# Editing a nanobody against a cofactor biosynthesis domain

The target is a dinitrogenase iron-molybdenum cofactor biosynthesis domain-containing protein from Bacillota, possibly just one domain of it. The site spans two loops, adjoining strands and one face of a helix.

Target sequence: MNIAVAADGQNLNSEVSEQFNSCNYLLIVNMNNSNIIAIKNGDDLSEEKLANEVINYDCEAIITGKLNSTAFEILTAACVTRYFGVGYSVETALNLMEQQLLKYIKNPEGTDKCEGHHHKH

Starting nanobody, with a length of 124 residues: QVQLQQSGGGLVQAGGSLRLSCAASGRTSDINGVGWFRQAPGKEREFVGGIAFLRNRTTYADSVRGRFTISRDDAKATVYLQMNSLKPEDTAVYYCATNTGLRVSLEESDMDIWGQGTQVTVSS

Predicted structure:
Amino acid sequence: MNIAVAADGQNLNSEVSEQFNSCNYLLIVNMNNSNIIAIKNGDDLSEEKLANEVINYDCEAIITGKLNSTAFEILTAACVTRYFGVGYSVETALNLMEQQLLKYIKNPEGTDKCEGHHHKH
Amino acid sequence: QVQLQQSGGGLVQAGGSLRLSCAASGRTSDINGVGWFRQAPGKEREFVGGIAFLRNRTTYADSVRGRFTISRDDAKATVYLQMNSLKPEDTAVYYCATNTGLRVSLEESDMDIWGQGTQVTVSS
């Protein structure tokens, strides 16, 4: 099970990024074995390409800050659950997600194609 | 940068116990786990066990499961390998290792920072 985290650094102590498109790293966390792949958000990555990495790694969910409409639509169409994690470290946000204590990121345009932000395949 | 300093090896009789230490220094916030590996003379280095700091998840090779325990003292930035019920087959140089790059795992090929090695000798 892979979880994406938009983060300001590549470490568990790093903060969840306030905005998805301006994160320094997209972390792909395998919750079964705790492996982490850090994807740098370079100058040549668009918000669309960054959202597609979440899908490319088969992530069930993402923990992030603000999602603009482009990323939100891509992720909802792929049934990726979206959690708001601003104010927490990567590690704390992951623990809160597993305890079902993180809030969902609402659909600002009402185009959610998944059941009420719950993960579904 | 991160450095790993090992201690705690030595000579022990079969059935005995040893505890190895792996103390991190420098930018210790840059590490997300520690793996333990060993190499016996004439053999390839093999995985022994490791701890991922995310949820303190421990993993062990089948050959040591139930006999070895990995623990972490976060305040000291130190990981321990407690080795119980030692066998002559456990004789090896033991290494702790971590990764600071873009891939974090317990796989040997992902490790980029290594401790200096500690000899463990188990006599029959």
């Amino acid at each position: 099970m892979n979880i994406a985290v938009a983060a300001d650094g590549q470490n568990l102590n790093s903060e969840v990024s306030e905005q998805f498109n301006s994160c320094n790293y997209l972390l792909i966390v395998n919750m079964n074995n705790s492996n982490i792949i850090a994807i740098k958000n370079g100058d040549d990555l668009s918000e669309e390409k960054l959202a597609n990495e979440v899908i490319n790694y088969d992530c069930e969910a993402i923990i992030t800050g603000k999602l603009n409409s482009t990323a939100f639509e891509i992720l909802t169409a792929a049934c990726v659950t979206r959690y708001f994690g601003v104010g927490y470290s990567v590690e704390t946000a992951l623990n809160l997600m597993e305890q079902q204590l993180l809030k969902y990121i609402k659909n600002p345009e009402g185009t959610d194609k998944c059941e009420g932000h719950h993960h579904k395949h | 940068q991160v450095q790993l300093q090992q201690s705690g090896g030595g000579l022990v009789q079969a059935g005995g116990s040893l505890r190895l230490s792996c103390a991190a220094s420098g930018r210790t916030s840059d590490i997300n786990g520690v793996g333990w590996f060993r190499q016996a003379p004439g053999k390839e280095r093999e995985f022994v066990g490791g701890i991922a700091f995310l949820r303190n998840r421990t993993t062990y090779a089948d050959s040591v499961r139930g006999r070895f325990t990995i623990s972490r003292d976060d305040a000291k930035a130190t990981v321990y390998l407690q080795m119980n019920s030692l066998k002559p087959e456990d004789t090896a140089v033991y290494y702790c290792a971590t990764n600071t790059g873009l891939r974090v795992s317990l796989e040997e090929s992902d490790m980029d920072i290594w401790g200096q090695g500690t000899q463990v000798t188990v006599s029959s």

Numbering runs sequentially along each chain, without an antibody scheme. All structures and binding outcomes here are computational estimates, and none has been measured.

Initially, binder N32 in CDR1 meets target L12. CDR2 lies across the target's N32–S34 stretch and reaches helix residues L94 and E98, while CDR3 makes backbone hydrogen bonds to target Q10, I36 and A38. Each variant edits the binder and is compared with the template, the best design so far, beginning with this one.

## The Q10 loop and strand edge

Is binding to the target worse or better with N32Y and R103I?

Prediction: much worse. Binder N32 hydrogen-bonds to the target L12 backbone, while R103 only grazes target I36 and I37. The variant cannot be placed reliably, so its contacts are unknown. Tyrosine may be too bulky beside the loop, but either edit could be responsible.

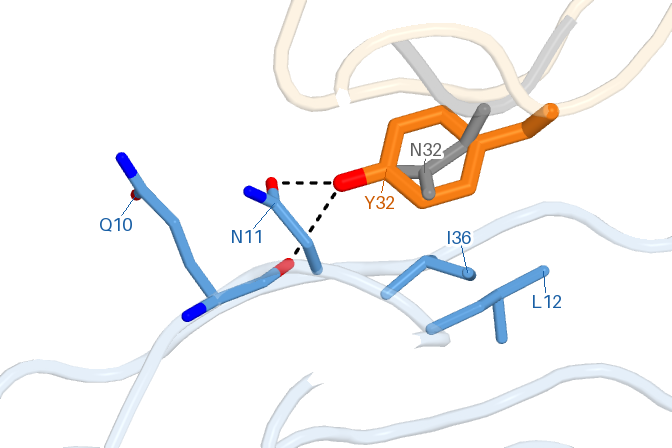
N32Y near target Q10, N11, L12 and I36, with the old side chain gray, the new one orange and target residues blue. Only one of the repeated predictions is pictured each time, with dashes for its possible hydrogen bonds; the discussion ignores those that don't recur across predictions.

Do G101D and S105K leave binding unchanged?

Prediction: no, it falls sharply. In the template, the G101 backbone bonds to target Q10, and S105 brushes target N35. Both edits add charge to CDR3, but no dependable pose emerges to show what goes wrong.

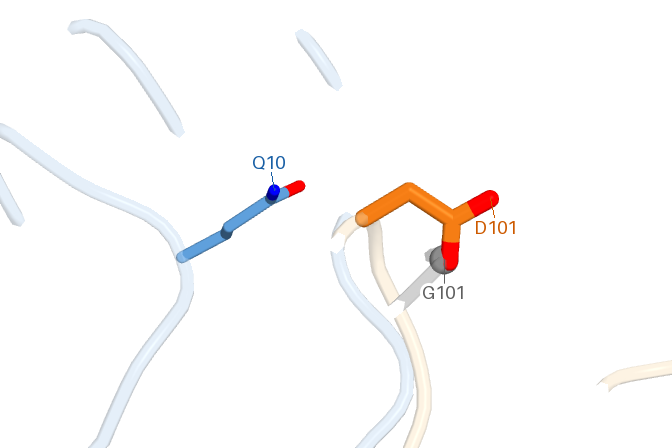
G101D beside target Q10.

## The hydrophobic patch beside the helix

Is the L54F, R55K variant going to bind the target worse?

Prediction: no, better. L54 rests on target L12, S34 and L94. Phenylalanine keeps these, adds target V29, M31 and E91, and bonds through its backbone to target S34. The larger ring probably fills this mostly hydrophobic patch more fully. K55 preserves arginine's salt bridge with target E98 and adds a hydrogen bond to target N95. Both edits enter the template.

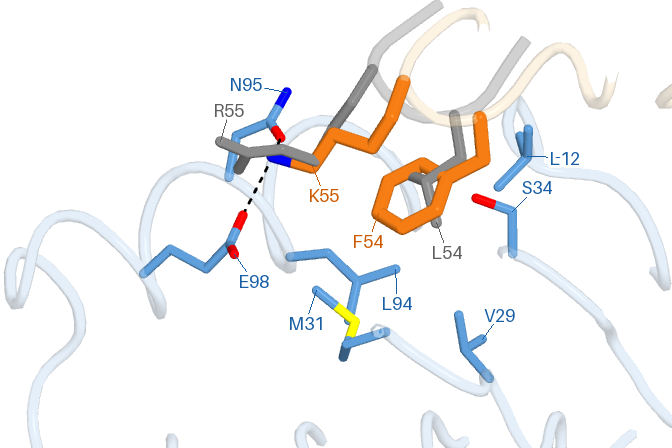
L54F and R55K among target L12, V29, M31, S34, L94, N95 and E98.

## CDR3 along the strand

Is binding worse or better with L102F and R103K?

Prediction: far worse. L102 packs against target A38 and pairs with its backbone, whereas R103 has little contact. The model finds no convincing arrangement for the variant. A rigid ring might disturb the strand pairing, though the lysine is not tested separately.

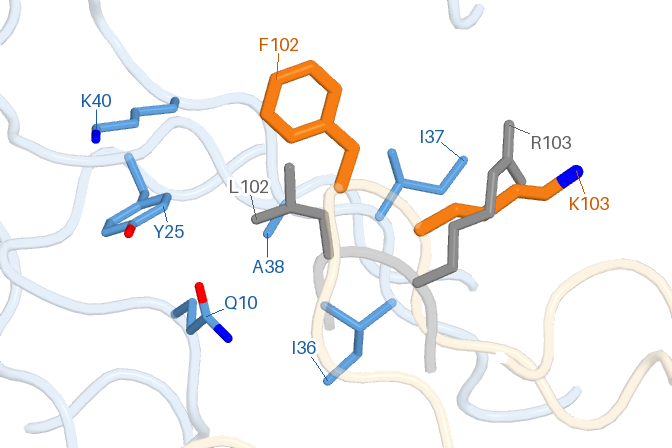
L102F and R103K near target Q10, Y25, I36, I37, A38 and K40.

Do T100V and S105T leave binding unchanged?

Prediction: yes, essentially. Valine retains threonine's hydrogen bond to target Q10, which uses the binder's backbone. T105, with its extra methyl group, packs against target N35, which serine only skims. Elsewhere, K55 loses its bond to target N95. The template stays as it is.

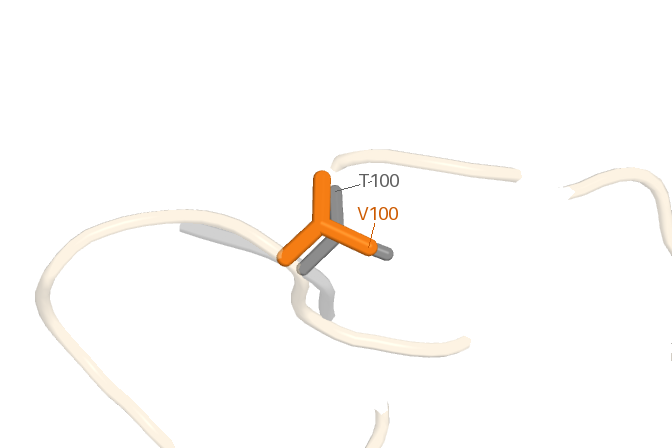
T100V, with no target residue near enough to be drawn.

Is the D30Q, G101S variant going to bind worse?

Prediction: yes, much worse. The edits replace D30, which hydrogen-bonds to target N11, and G101, whose backbone bonds to target Q10. Both alter the approach to the same target loop, but the pose is too uncertain to say which matters.

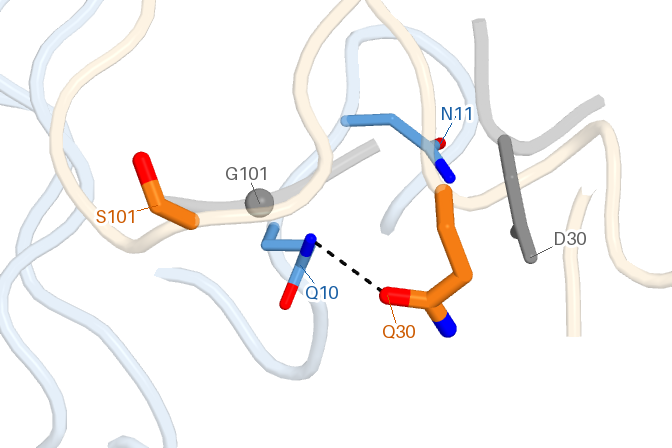
D30Q and G101S near target Q10 and N11.

Is binding worse or better with T100V and V104H?

Prediction: better. Histidine keeps valine's packing and backbone pairing with target I36, and its polar ring adds a hydrogen bond to target Q10. Binder positions 100 and 101 give up their backbone bonds to Q10, and K55 loses its bond to target N95. CDR1 also shifts: S29 bonds to target N11, while binder N32 bonds to the target Q10 backbone and packs on N11 instead of L12. Histidine is the likelier contributor, since T100V appeared in a neutral pair, but it is not isolated. Both edits carry forward.

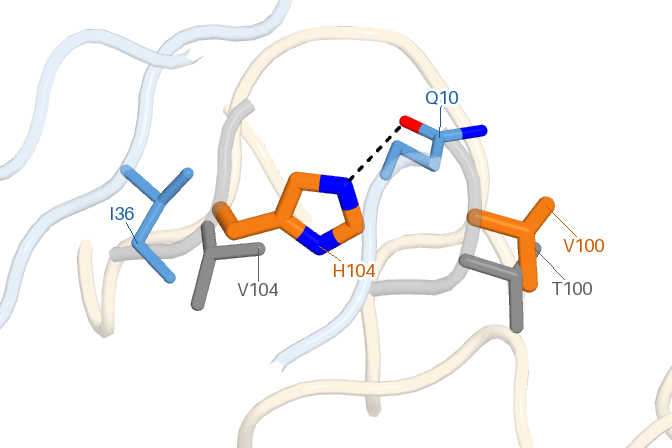
V104H and T100V with target Q10 and I36.

## CDR2 at the helix

Do F53Y and K55L leave binding unchanged?

Prediction: no, it goes down. Either ring at position 53 makes only glancing contact with target L12 and E91. Leucine at 55 cannot form the salt bridge with target E98 and merely brushes target E91 and N95. Losing that charge pair is the likely cost.

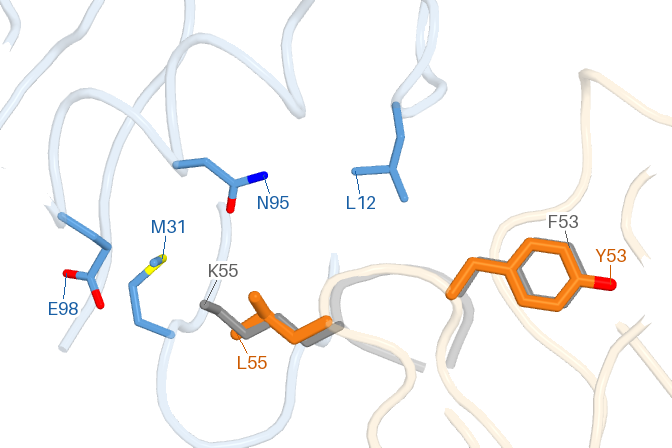
K55L and F53Y near target L12, M31, N95 and E98.

Is the F54Y, S105G variant going to bind worse?

Prediction: yes, by a wide margin. Tyrosine keeps phenylalanine's contacts and adds a hydrogen bond to target E98. Glycine, like serine, hardly meets target N35, and L102 gains packing on target Y25. These contacts do not explain the drop. Burying a hydroxyl or making CDR3 more flexible could carry a hidden cost.

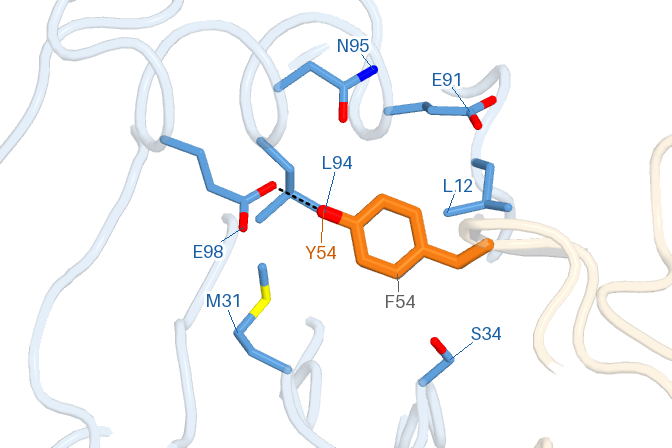
F54Y among target L12, M31, S34, E91, L94, N95 and E98.

## Across the loops and strands

Is binding worse or better with G101K and S105T?

Prediction: better. Lysine, like glycine in this template, scarcely reaches target Q10. Threonine packs on target N35 where serine only grazes it, while L102 gains target Y25 and R103 gains target I37. CDR3 appears to sit more snugly on the strands, perhaps helped by threonine's preference for an extended backbone. S105T brought no gain alongside T100V, however, so lysine or the changed template may matter too. Both edits join the template, and position 101 evidently need not be glycine.

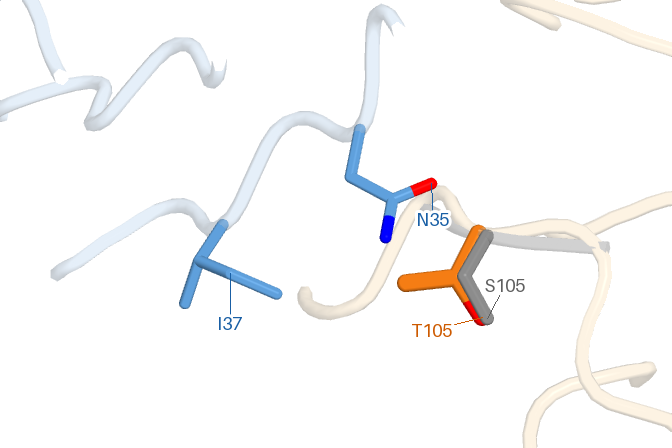
S105T beside target N35 and I37.

Do N32D and H104F leave binding unchanged?

Prediction: no, it weakens. Aspartate bonds to target N11 and L12 but loses asparagine's bond to the target Q10 backbone. Phenylalanine keeps the backbone pairing with target I36, yet loses histidine's packing there and its bond to Q10. Nearby contacts rearrange, with L102 picking up a backbone bond to Q10. Neither new side chain can normally donate a hydrogen bond, which may be what this loop requires.

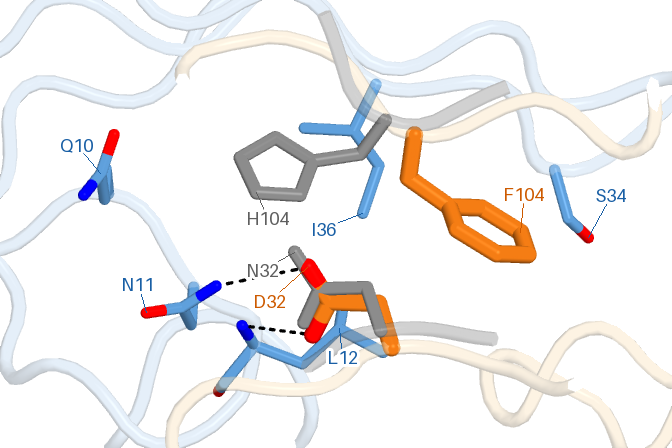
N32D and H104F near target Q10, N11, L12, S34 and I36.

Is the N32F, F54H variant going to bind worse?

Prediction: yes, far worse. No trustworthy pose is found. Phenylalanine cannot reproduce binder N32's side-chain hydrogen bonding, and histidine puts a smaller, polar ring where F54 meets target L12, V29, M31 and L94. Either change could plausibly unseat the nanobody.

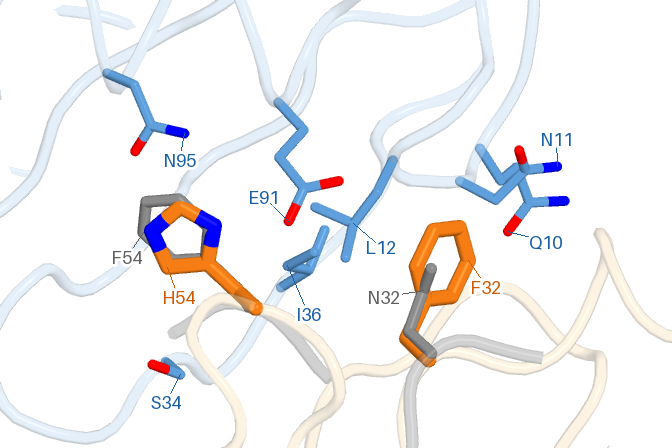
F54H and N32F, laid onto the earlier design's pose, with target Q10, N11, L12, S34, I36, E91 and N95.

Is binding worse or better with N32Y and T105S?

Prediction: much worse. Tyrosine abandons the backbone bonds to target Q10 and L12, reaching target S34 and I36 instead. Serine gives up the packing on target N35. R103 also loses target I37, and H104 its bond to Q10, suggesting that both CDR1 and CDR3 sit less well.

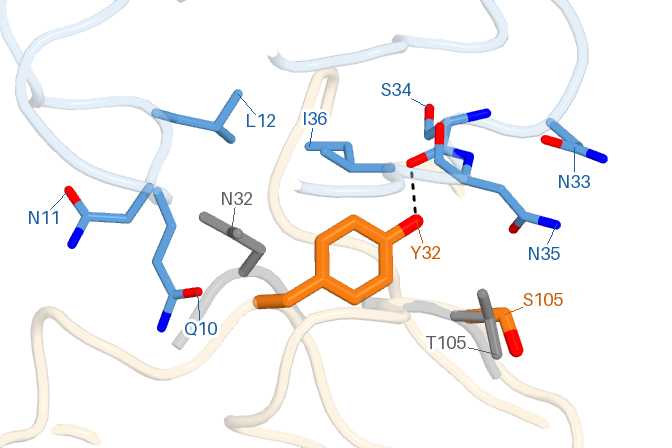
N32Y and T105S among target Q10, N11, L12, N33, S34, N35 and I36.

Do S29G and R57Y leave binding unchanged?

Prediction: yes, about unchanged. Glycine keeps serine's backbone bond to target N11. R57 hydrogen-bonds to target M31, N32 and S34, whereas tyrosine only packs on target N33. Arginine's network may be worth less than it looks, perhaps because water can replace it, or glycine may compensate. Neither edit is kept.

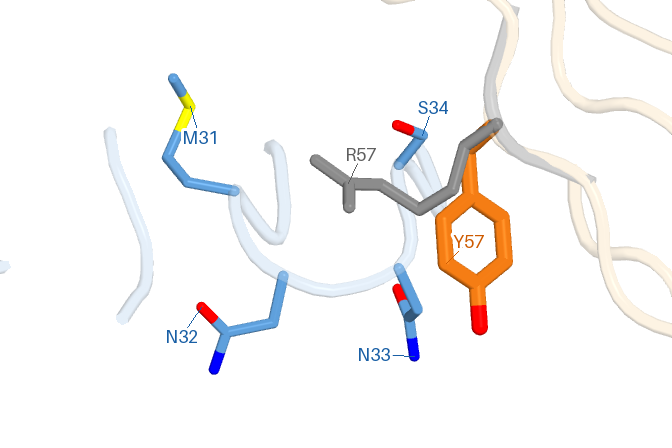
R57Y beside target M31, N32, N33 and S34.

Is the N32L, F53P variant going to bind worse?

Prediction: yes, greatly so. Leucine resembles asparagine in size and still packs on target N11, but the bonds to the target Q10 and L12 backbone disappear. Proline gains packing on target I36 as CDR2 shifts, with F54 losing target E91 and R57 its bond to target M31. Lost hydrogen bonding and a reshaped CDR2 may both contribute.

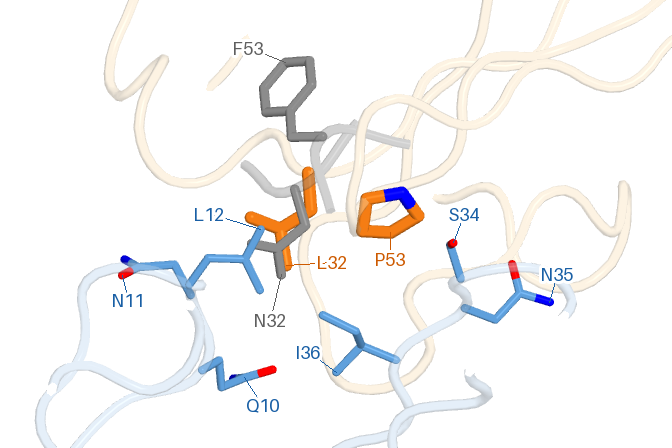
N32L and F53P near target Q10, N11, L12, S34, N35 and I36.

Is binding worse or better with L102V and T105S?

Prediction: far worse. Valine keeps the backbone pairing with target A38 but loses leucine's packing on target Y25 and A38. Serine again falls short of packing on target N35, and H104 loses its bond to target Q10, although V100 gains one. Backbone pairing apparently needs support from side chains that reach the surface.

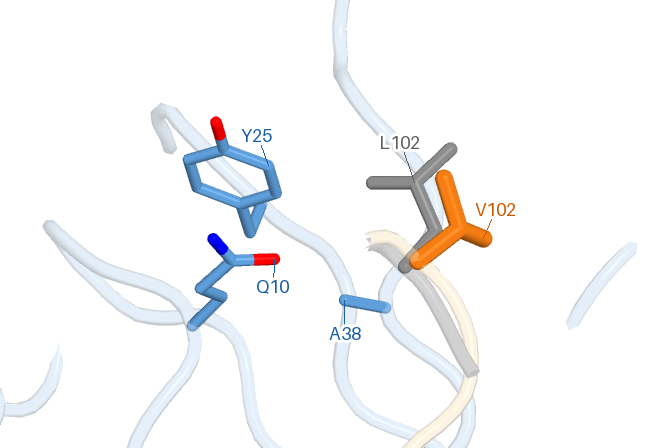
L102V near target Q10, Y25 and A38.

## The whole interface

The best design carries L54F, R55K, T100V, G101K, V104H and S105T. It is predicted to bind far better than the starting nanobody, with a confidently modelled interface.

Final sequence: QVQLQQSGGGLVQAGGSLRLSCAASGRTSDINGVGWFRQAPGKEREFVGGIAFFKNRTTYADSVRGRFTISRDDAKATVYLQMNSLKPEDTAVYYCATNVKLRHTLEESDMDIWGQGTQVTVSS

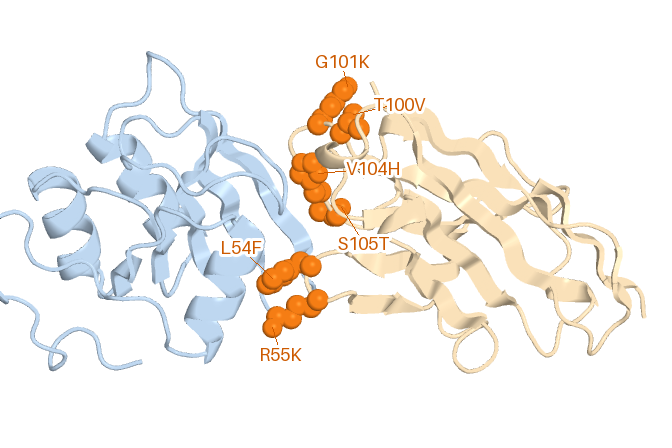
The final complex, with the target pale blue, the binder pale orange and side chains that differ from the start shown as orange spheres.

Because every variant pairs edits, the preferences at individual positions are inferences. In CDR2, the predictions favor a nonpolar aromatic ring at binder position 54, filling the patch around target L12, V29, M31 and L94, and a positive charge at 55 facing target E98. Positions 29 and 57 appear more tolerant.

At the target's Q10–L12 loop, they favor polar side chains that can donate hydrogen bonds: asparagine at binder position 32 and histidine at 104. Along the strands, they favor CDR3 backbone pairing with target I36 and A38, supported by leucine at 102 against target Y25 and threonine at 105 against target N35.

The predictions argue against aromatic, aliphatic or acidic replacements at binder position 32, polar rings at 54, losing the charge at 55, phenylalanine or valine at 102, and trimming the side chain at 105.